The target is the CRISPR system Cms protein Csm2 from Mycobacterium tuberculosis: MSVIQDDYVKQAEVIRGLPKKKNGFELTTTQLRVLLSLTAQLFDEAQQSANPTLPRQLKEKVQYLRVRFVYQSGREDAVKTFVRNAKLLEALEGIGDSRDGLLRFCRYMEALAAYKKYLDPKDK

The starting design is an 82-residue minibinder: SEFSGEEEEQMEALFKRRANANLAEMRRLLAKAENAKTPEERKKALSDLATVGLPVVPYFEFNPDAEKQIEEVLAKAEKLAN

A model of the two together, with the target as the first chain:
Amino acid sequence: MSVIQDDYVKQAEVIRGLPKKKNGFELTTTQLRVLLSLTAQLFDEAQQSANPTLPRQLKEKVQYLRVRFVYQSGREDAVKTFVRNAKLLEALEGIGDSRDGLLRFCRYMEALAAYKKYLDPKDK
Amino acid sequence: SEFSGEEEEQMEALFKRRANANLAEMRRLLAKAENAKTPEERKKALSDLATVGLPVVPYFEFNPDAEKQIEEVLAKAEKLAN
Repeated sequence: MSVIQDDYVKQAEVIRGLPKKKNGFELTTTQLRVLLSLTAQLFDEAQQSANPTLPRQLKEKVQYLRVRFVYQSGREDAVKTFVRNAKLLEALEGIGDSRDGLLRFCRYMEALAAYKKYLDPKDK
Repeated sequence: SEFSGEEEEQMEALFKRRANANLAEMRRLLAKAENAKTPEERKKALSDLATVGLPVVPYFEFNPDAEKQIEEVLAKAEKLAN
């Protein structure tokens, strides 16, 4: 079951609706980079996997990734809003054991980060 | 800081590797578009290339050489689309 659509670049426009402050978004680029770095750690493993079904060890890492996203959401309200609005927990749960699902999630995270930087280029 | 010095170095190395992986995928898609046998195949490859080459991919701050090469690949893709 996949939450992320084929046109995930357009779906990443959800960044535009995130809460604003005077000079940009409440969500910082650094906060998003934390989530992106957690995701990117699995991206290489997913690309190198030959099997359309994720091996057990990689599936367990995906389940733990969801826990880490919940943890980051609990630390910062701006991260919590982002994770909710982009439906990241639903998308993570919907990966199941699908290699293509994990790859699509990883690319969605890249698109979200790129769009945030595009809209808020001077934020660190 | 969200990262310690060691964690920041690990993140930067990871992002540099992801930037290079994205660039390699963009080059593959450009070649696929150049060698496409139908207009539909070319359009699909160019659309996929544009998706991978989003102009503000955050990895590129840690690899400015990759950013320049990505811009060059995008310029070639634009010429091919026209």

The site lies across target helices. It offers nonpolar and aromatic surface at Y8, V9, V34, L36, A40, F43, A111, A113, A114 and Y115, interspersed with polar T30, S37, Q41 and Q47 and charged R33, D44, R107, E110 and K117. All structures and effects here come from computational prediction, not laboratory measurement. Each mutant is made from, and compared with, the best design so far, called the working design.

What does P55A do in the binder's second helix, where the proline has no lasting contact with the target?

Result: The predicted effect is strongly positive, and this becomes the working design. A55 rests against target E110, while binder V57 reaches target A114 and K117. Proline lacks the backbone hydrogen that helices use for bonding, so replacing it probably lets this helix sit better on the site.

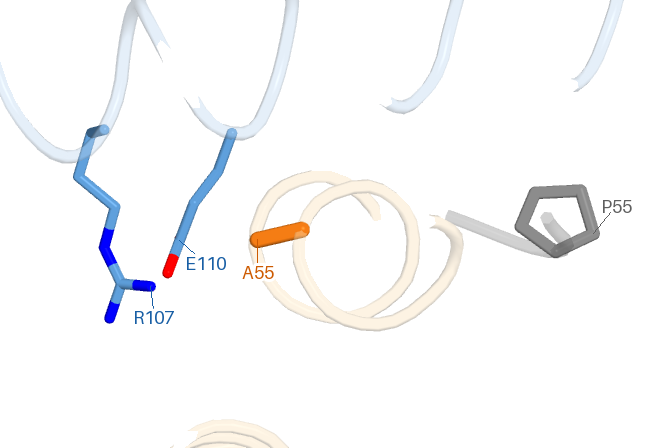
P55A is shown with target R107 and E110, with the old side chain gray, the new one orange and target residues blue. The close-ups each come from a single predicted structure, whose polar contacts are dashed; the text goes by what most predictions agree on, which may be fewer bonds.

What happens with A77G, at a third-helix position that does not touch the target?

Result: The predicted effect is negative, so A77 stays. Glycine makes no contact either. Its flexibility can loosen a helix, but the scattered contact changes elsewhere give no clear explanation.

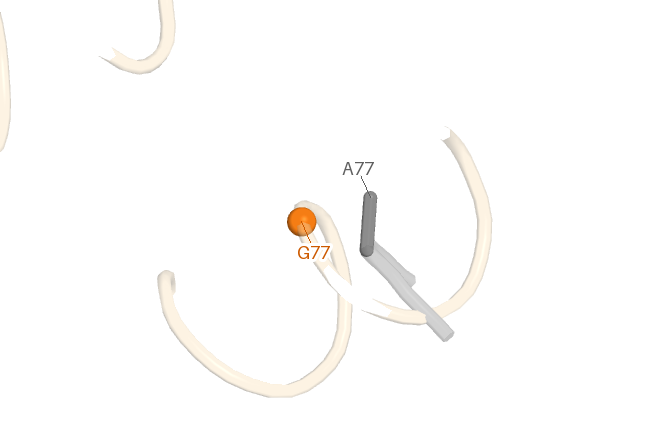
A77G is shown, with no target residue near enough to draw.

How do E2P, K16S and E71K fare together? Binder E2, in a loop, touches target T30 and V34 and lies near the like-charged E76. The other two are off the interface.

Result: Their predicted effect is positive, and all three are kept. P2 still meets target T30 and V34, and binder P58 gains target L36. Relief of charge repulsion may help, though no mutation is tested alone.

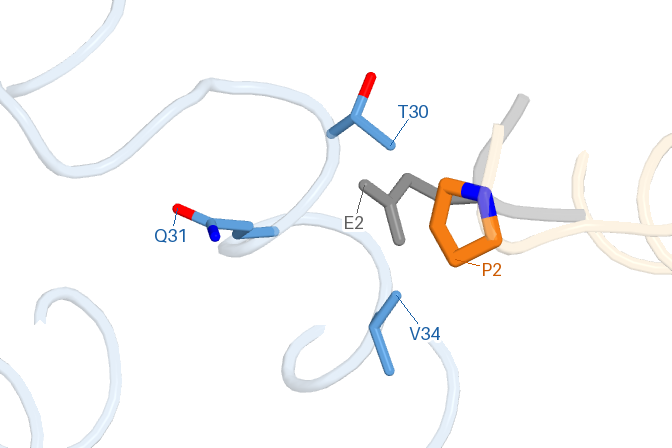
E2P is shown with target T30, Q31 and V34.

What about N20E, T51A and A55I? Binder N20 has no regular partner, T51 touches target Y8, and A55 touches target E110.

Result: The mutant is dropped, with a negative predicted effect. I55 spreads over target R107, E110 and A111, but A51 loses Y8, and binder L14, F15 and L54 also give up contacts. Those losses may outweigh the gain, without identifying which mutation is responsible.

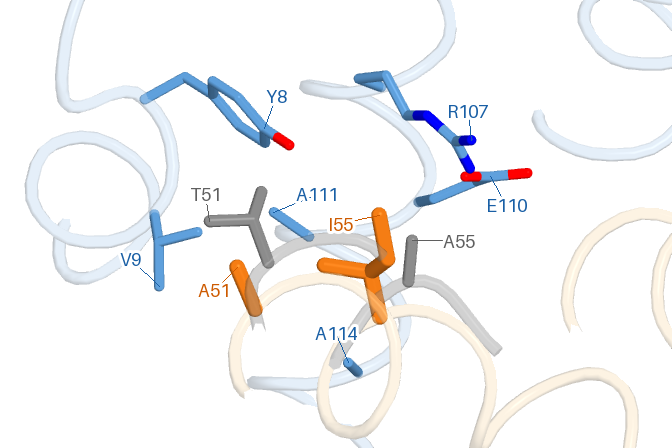
A55I and T51A are shown with target Y8, V9, R107, E110, A111 and A114.

What follows from E9K, T51A and L54F? Binder E9 is clear of the target, T51 meets target Y8, and L54 lies against target V9 and A114.

Result: A positive predicted effect brings all three into the working design. F54 keeps the leucine's partners and adds target Y115, A51 only grazes Y8 and V9, and binder K9 stays free. The aromatic ring plausibly covers this nonpolar patch more fully, although its contribution is not isolated.

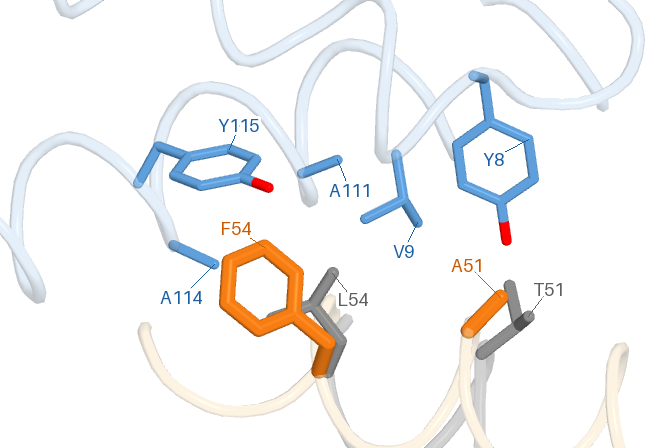
L54F and T51A are shown with target Y8, V9, A111, A114 and Y115.

How does the design respond to P2D, N22E and F62W? Binder P2 touches target T30 and V34, N22 in the first helix hydrogen-bonds to target R107, and F62 in the second leans on target R33.

Result: Here the predicted effect is negative, and none is kept. E22 meets target F43 and forms a salt bridge with R107, but sits near E110. D2 retains its contacts while bringing negative charge back toward target E76, and W62 merely brushes R33. Repulsion and poorer packing are both possible costs.

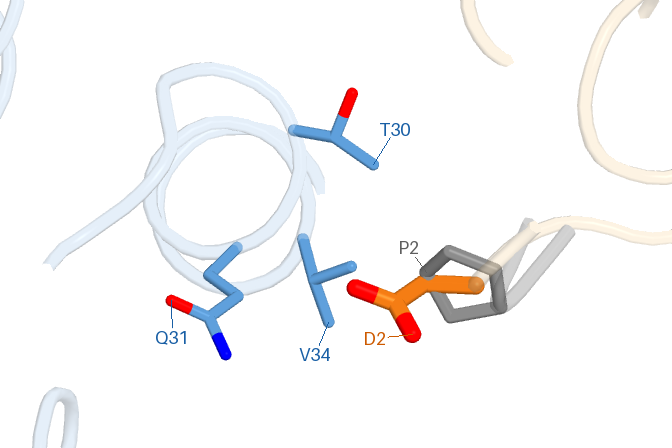
P2D is shown with target T30, Q31 and V34.

What do F15S, R17N and N22Q do to the first helix? Binder F15 covers target R33, L36 and S37, R17 lightly contacts target D44, and N22 bonds to target R107.

Result: The predicted effect is strongly negative, and the mutant is discarded. It cannot be placed reliably on the target, so its contacts are unknown. Losing the broad phenylalanine surface to a small polar serine is a reasonable suspect.

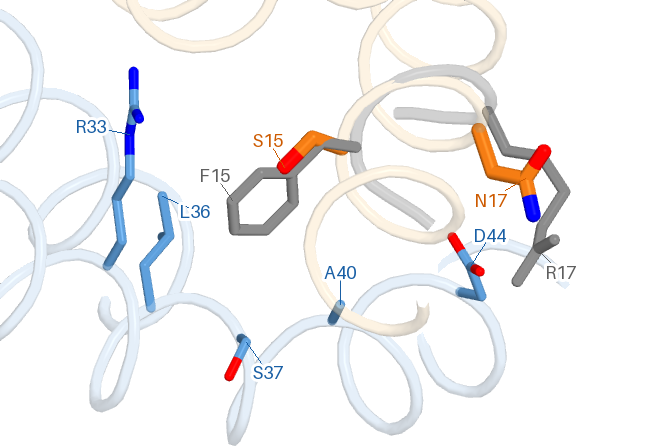
F15S and R17N are shown with target R33, L36, S37, A40 and D44.

What if N20D, N22Q and A55I are combined? Binder N20 is outside the interface, while N22 and A55 meet target R107 and E110, respectively.

Result: With an essentially neutral predicted effect, the working design stands. Q22 hydrogen-bonds to target E110 instead, and I55 touches Y8, R107, E110 and A111. Binder F3, M11 and F15 lose target R33, perhaps offsetting that gain. Since N22Q is tolerated here, it seems less likely to explain the previous mutant's drop.

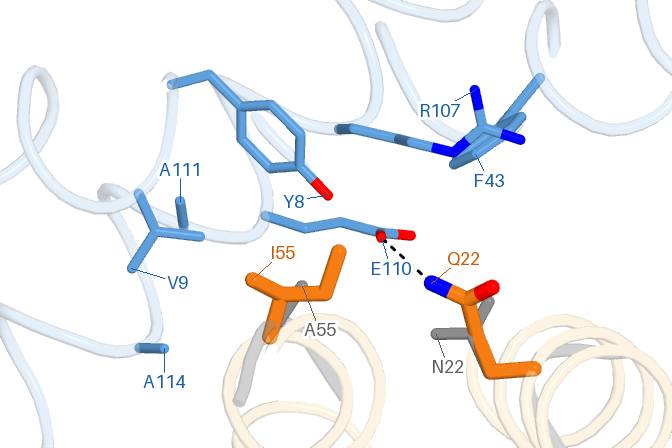
A55I and N22Q are shown with target residues including Y8, F43, R107 and E110.

How does A77G behave in the current working design, where the alanine still has no target partner?

Result: This time the predicted effect is neutral, and A77 is retained. G77 remains off the interface, while binder F15 loses target R33 and binder Y59 loses target L36. The contacts do not explain why this outcome differs from the earlier one.

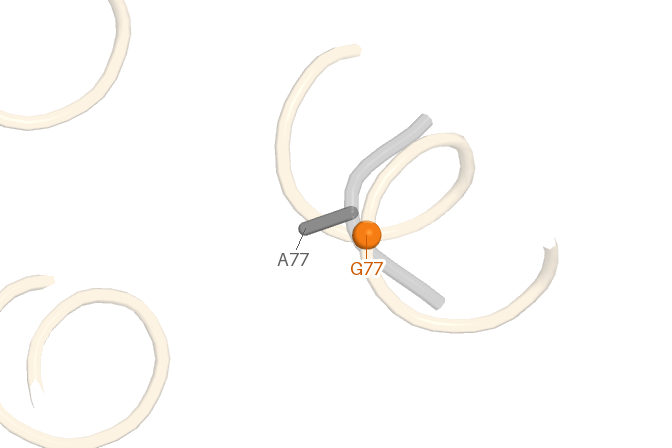
A77G is shown, with the target too distant to draw.

What comes of F3W, M11E and L14W? Binder F3, in the opening loop, touches target R33 and V34. In the first helix, M11 meets target R33, and L14 lies across target S37, A40 and Q41.

Result: A large negative predicted effect rules this mutant out. W3 holds only V34, and W14 shifts to A40, Q41 and D44. E11 forms a salt bridge with target R33, while binder E61 loses its own and P2 leaves target T30 and V34. Competition for R33 and extra bulk at position 14 may displace the binder.

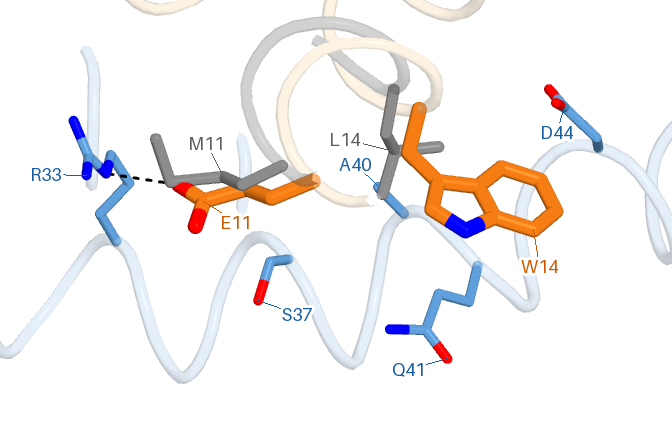
L14W and M11E are shown with target R33, S37, A40, Q41 and D44.

And F3W with Q10E and N82Q? Of the original binder residues, only F3 touches the target, at R33 and V34.

Result: The predicted effect is negligible, so nothing is carried forward. W3 preserves both partners, and E10 and Q82 remain unengaged. Tryptophan apparently fits here, which points toward M11E, L14W or the combination as the preceding mutant's problem.

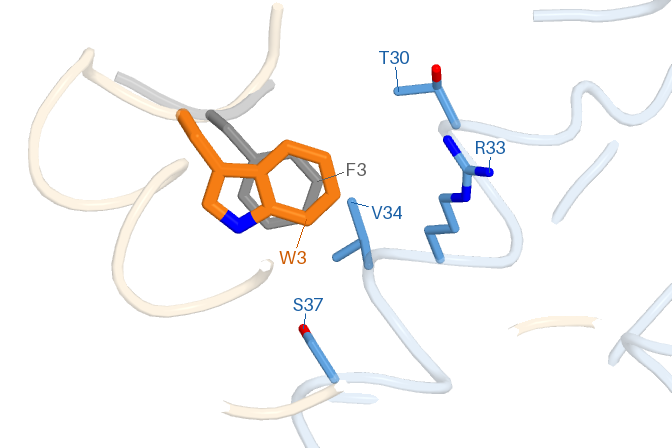
F3W is shown with target T30, R33, V34 and S37.

Where do F15S, R18M and N22K lead? Binder F15 covers target R33, L36 and S37, and N22 bonds to target R107. Binder R18 lies against target A40 and F43, forms salt bridges with D44 and E110, and hydrogen-bonds to Q47.

Result: Their predicted effect is sharply negative, leaving the working design unchanged. S15 falls out of contact and M18 keeps only F43, although K22 pairs with target E110. Both mutants containing F15S fare very poorly, suggesting that the ring matters, but the loss of the arginine's polar network could matter as much here.

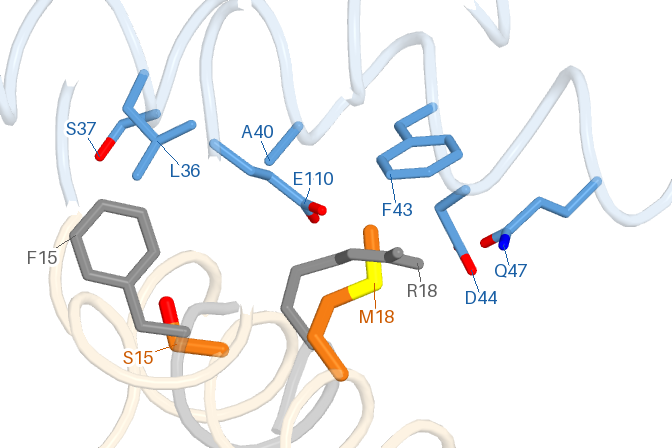
R18M and F15S are shown with target L36, S37, A40, F43, D44, Q47 and E110.

What happens with E8Q, A50K and V56S, at binder positions that have no persistent target contact?

Result: The predicted effect is positive, and all three are adopted. The new residues do not engage the target either, but binder E25 gains a hydrogen bond to target Q47, and binder V57 and P58 regain target A114 and L36, respectively. An indirect adjustment of the helices is possible, though the cause is unclear.

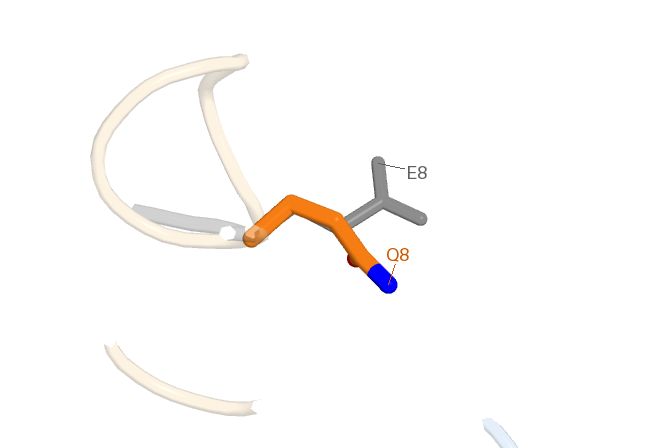
E8Q is shown, with no target residue close enough to include.

What does A55L do alone, replacing the alanine beside target E110?

Result: Its predicted effect is about neutral, and A55 stays. L55 reaches target Y8, R107, E110 and A111. Meanwhile, binder R17 loses its salt bridge to target D44, and R18 loses its bridge to E110 and its contact with A40. Added packing appears to trade against contacts elsewhere.

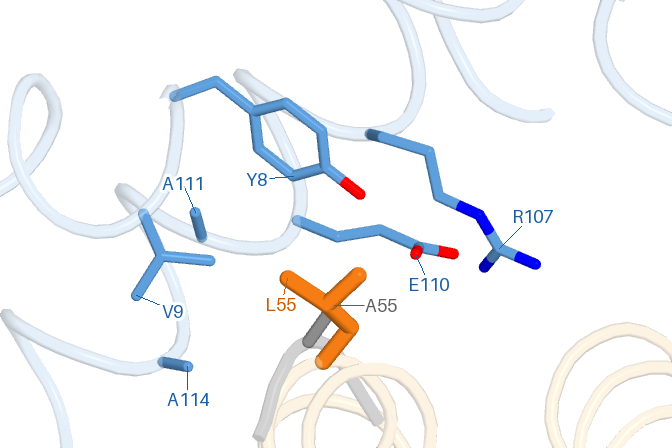
A55L is shown with target Y8, V9, R107, E110, A111 and A114.

The best design overall carries E2P, E8Q, E9K, K16S, A50K, T51A, L54F, P55A, V56S and E71K. It ranks far above the start and has a confidently predicted interface.

Its sequence is: SPFSGEEQKQMEALFSRRANANLAEMRRLLAKAENAKTPEERKKALSDLKAVGFASVPYFEFNPDAEKQIKEVLAKAEKLAN

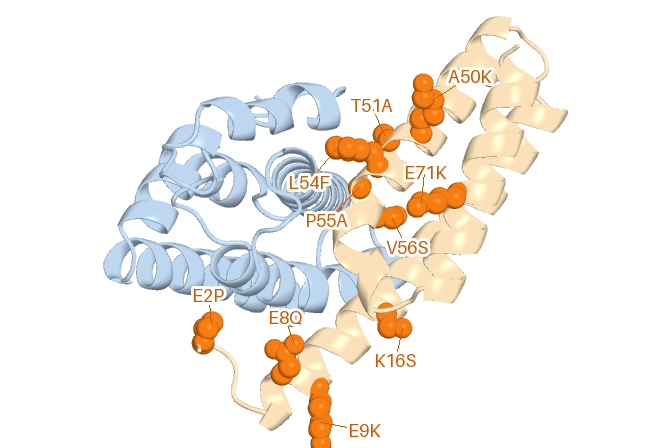
The final complex is shown with the target pale blue, the binder pale orange and side chains that differ from the start as orange spheres.

What does this target want from a binder? On the binder's first helix, the predictions favor a moderately sized nonpolar L14 over target S37, A40 and Q41, an aromatic F15 over target R33, L36 and S37, and a positive R18 linking target D44 and E110. On the second helix, they favor an aromatic F54 against target V9, A114 and Y115, and a helix-compatible residue at 55, where alanine suffices and larger side chains bring no gain. Binder V57, P58, Y59 and F62 complete that face, with E61 pairing with target R33. In the loop, an uncharged P2 and an aromatic residue at 3 cover target V34.

The predictions most clearly disfavor proline at binder position 55. With less certainty, because these mutations come in groups, they also argue against shrinking F15, removing the charge of R18, enlarging L14, and placing acidic residues at binder positions 2, 11 or 22.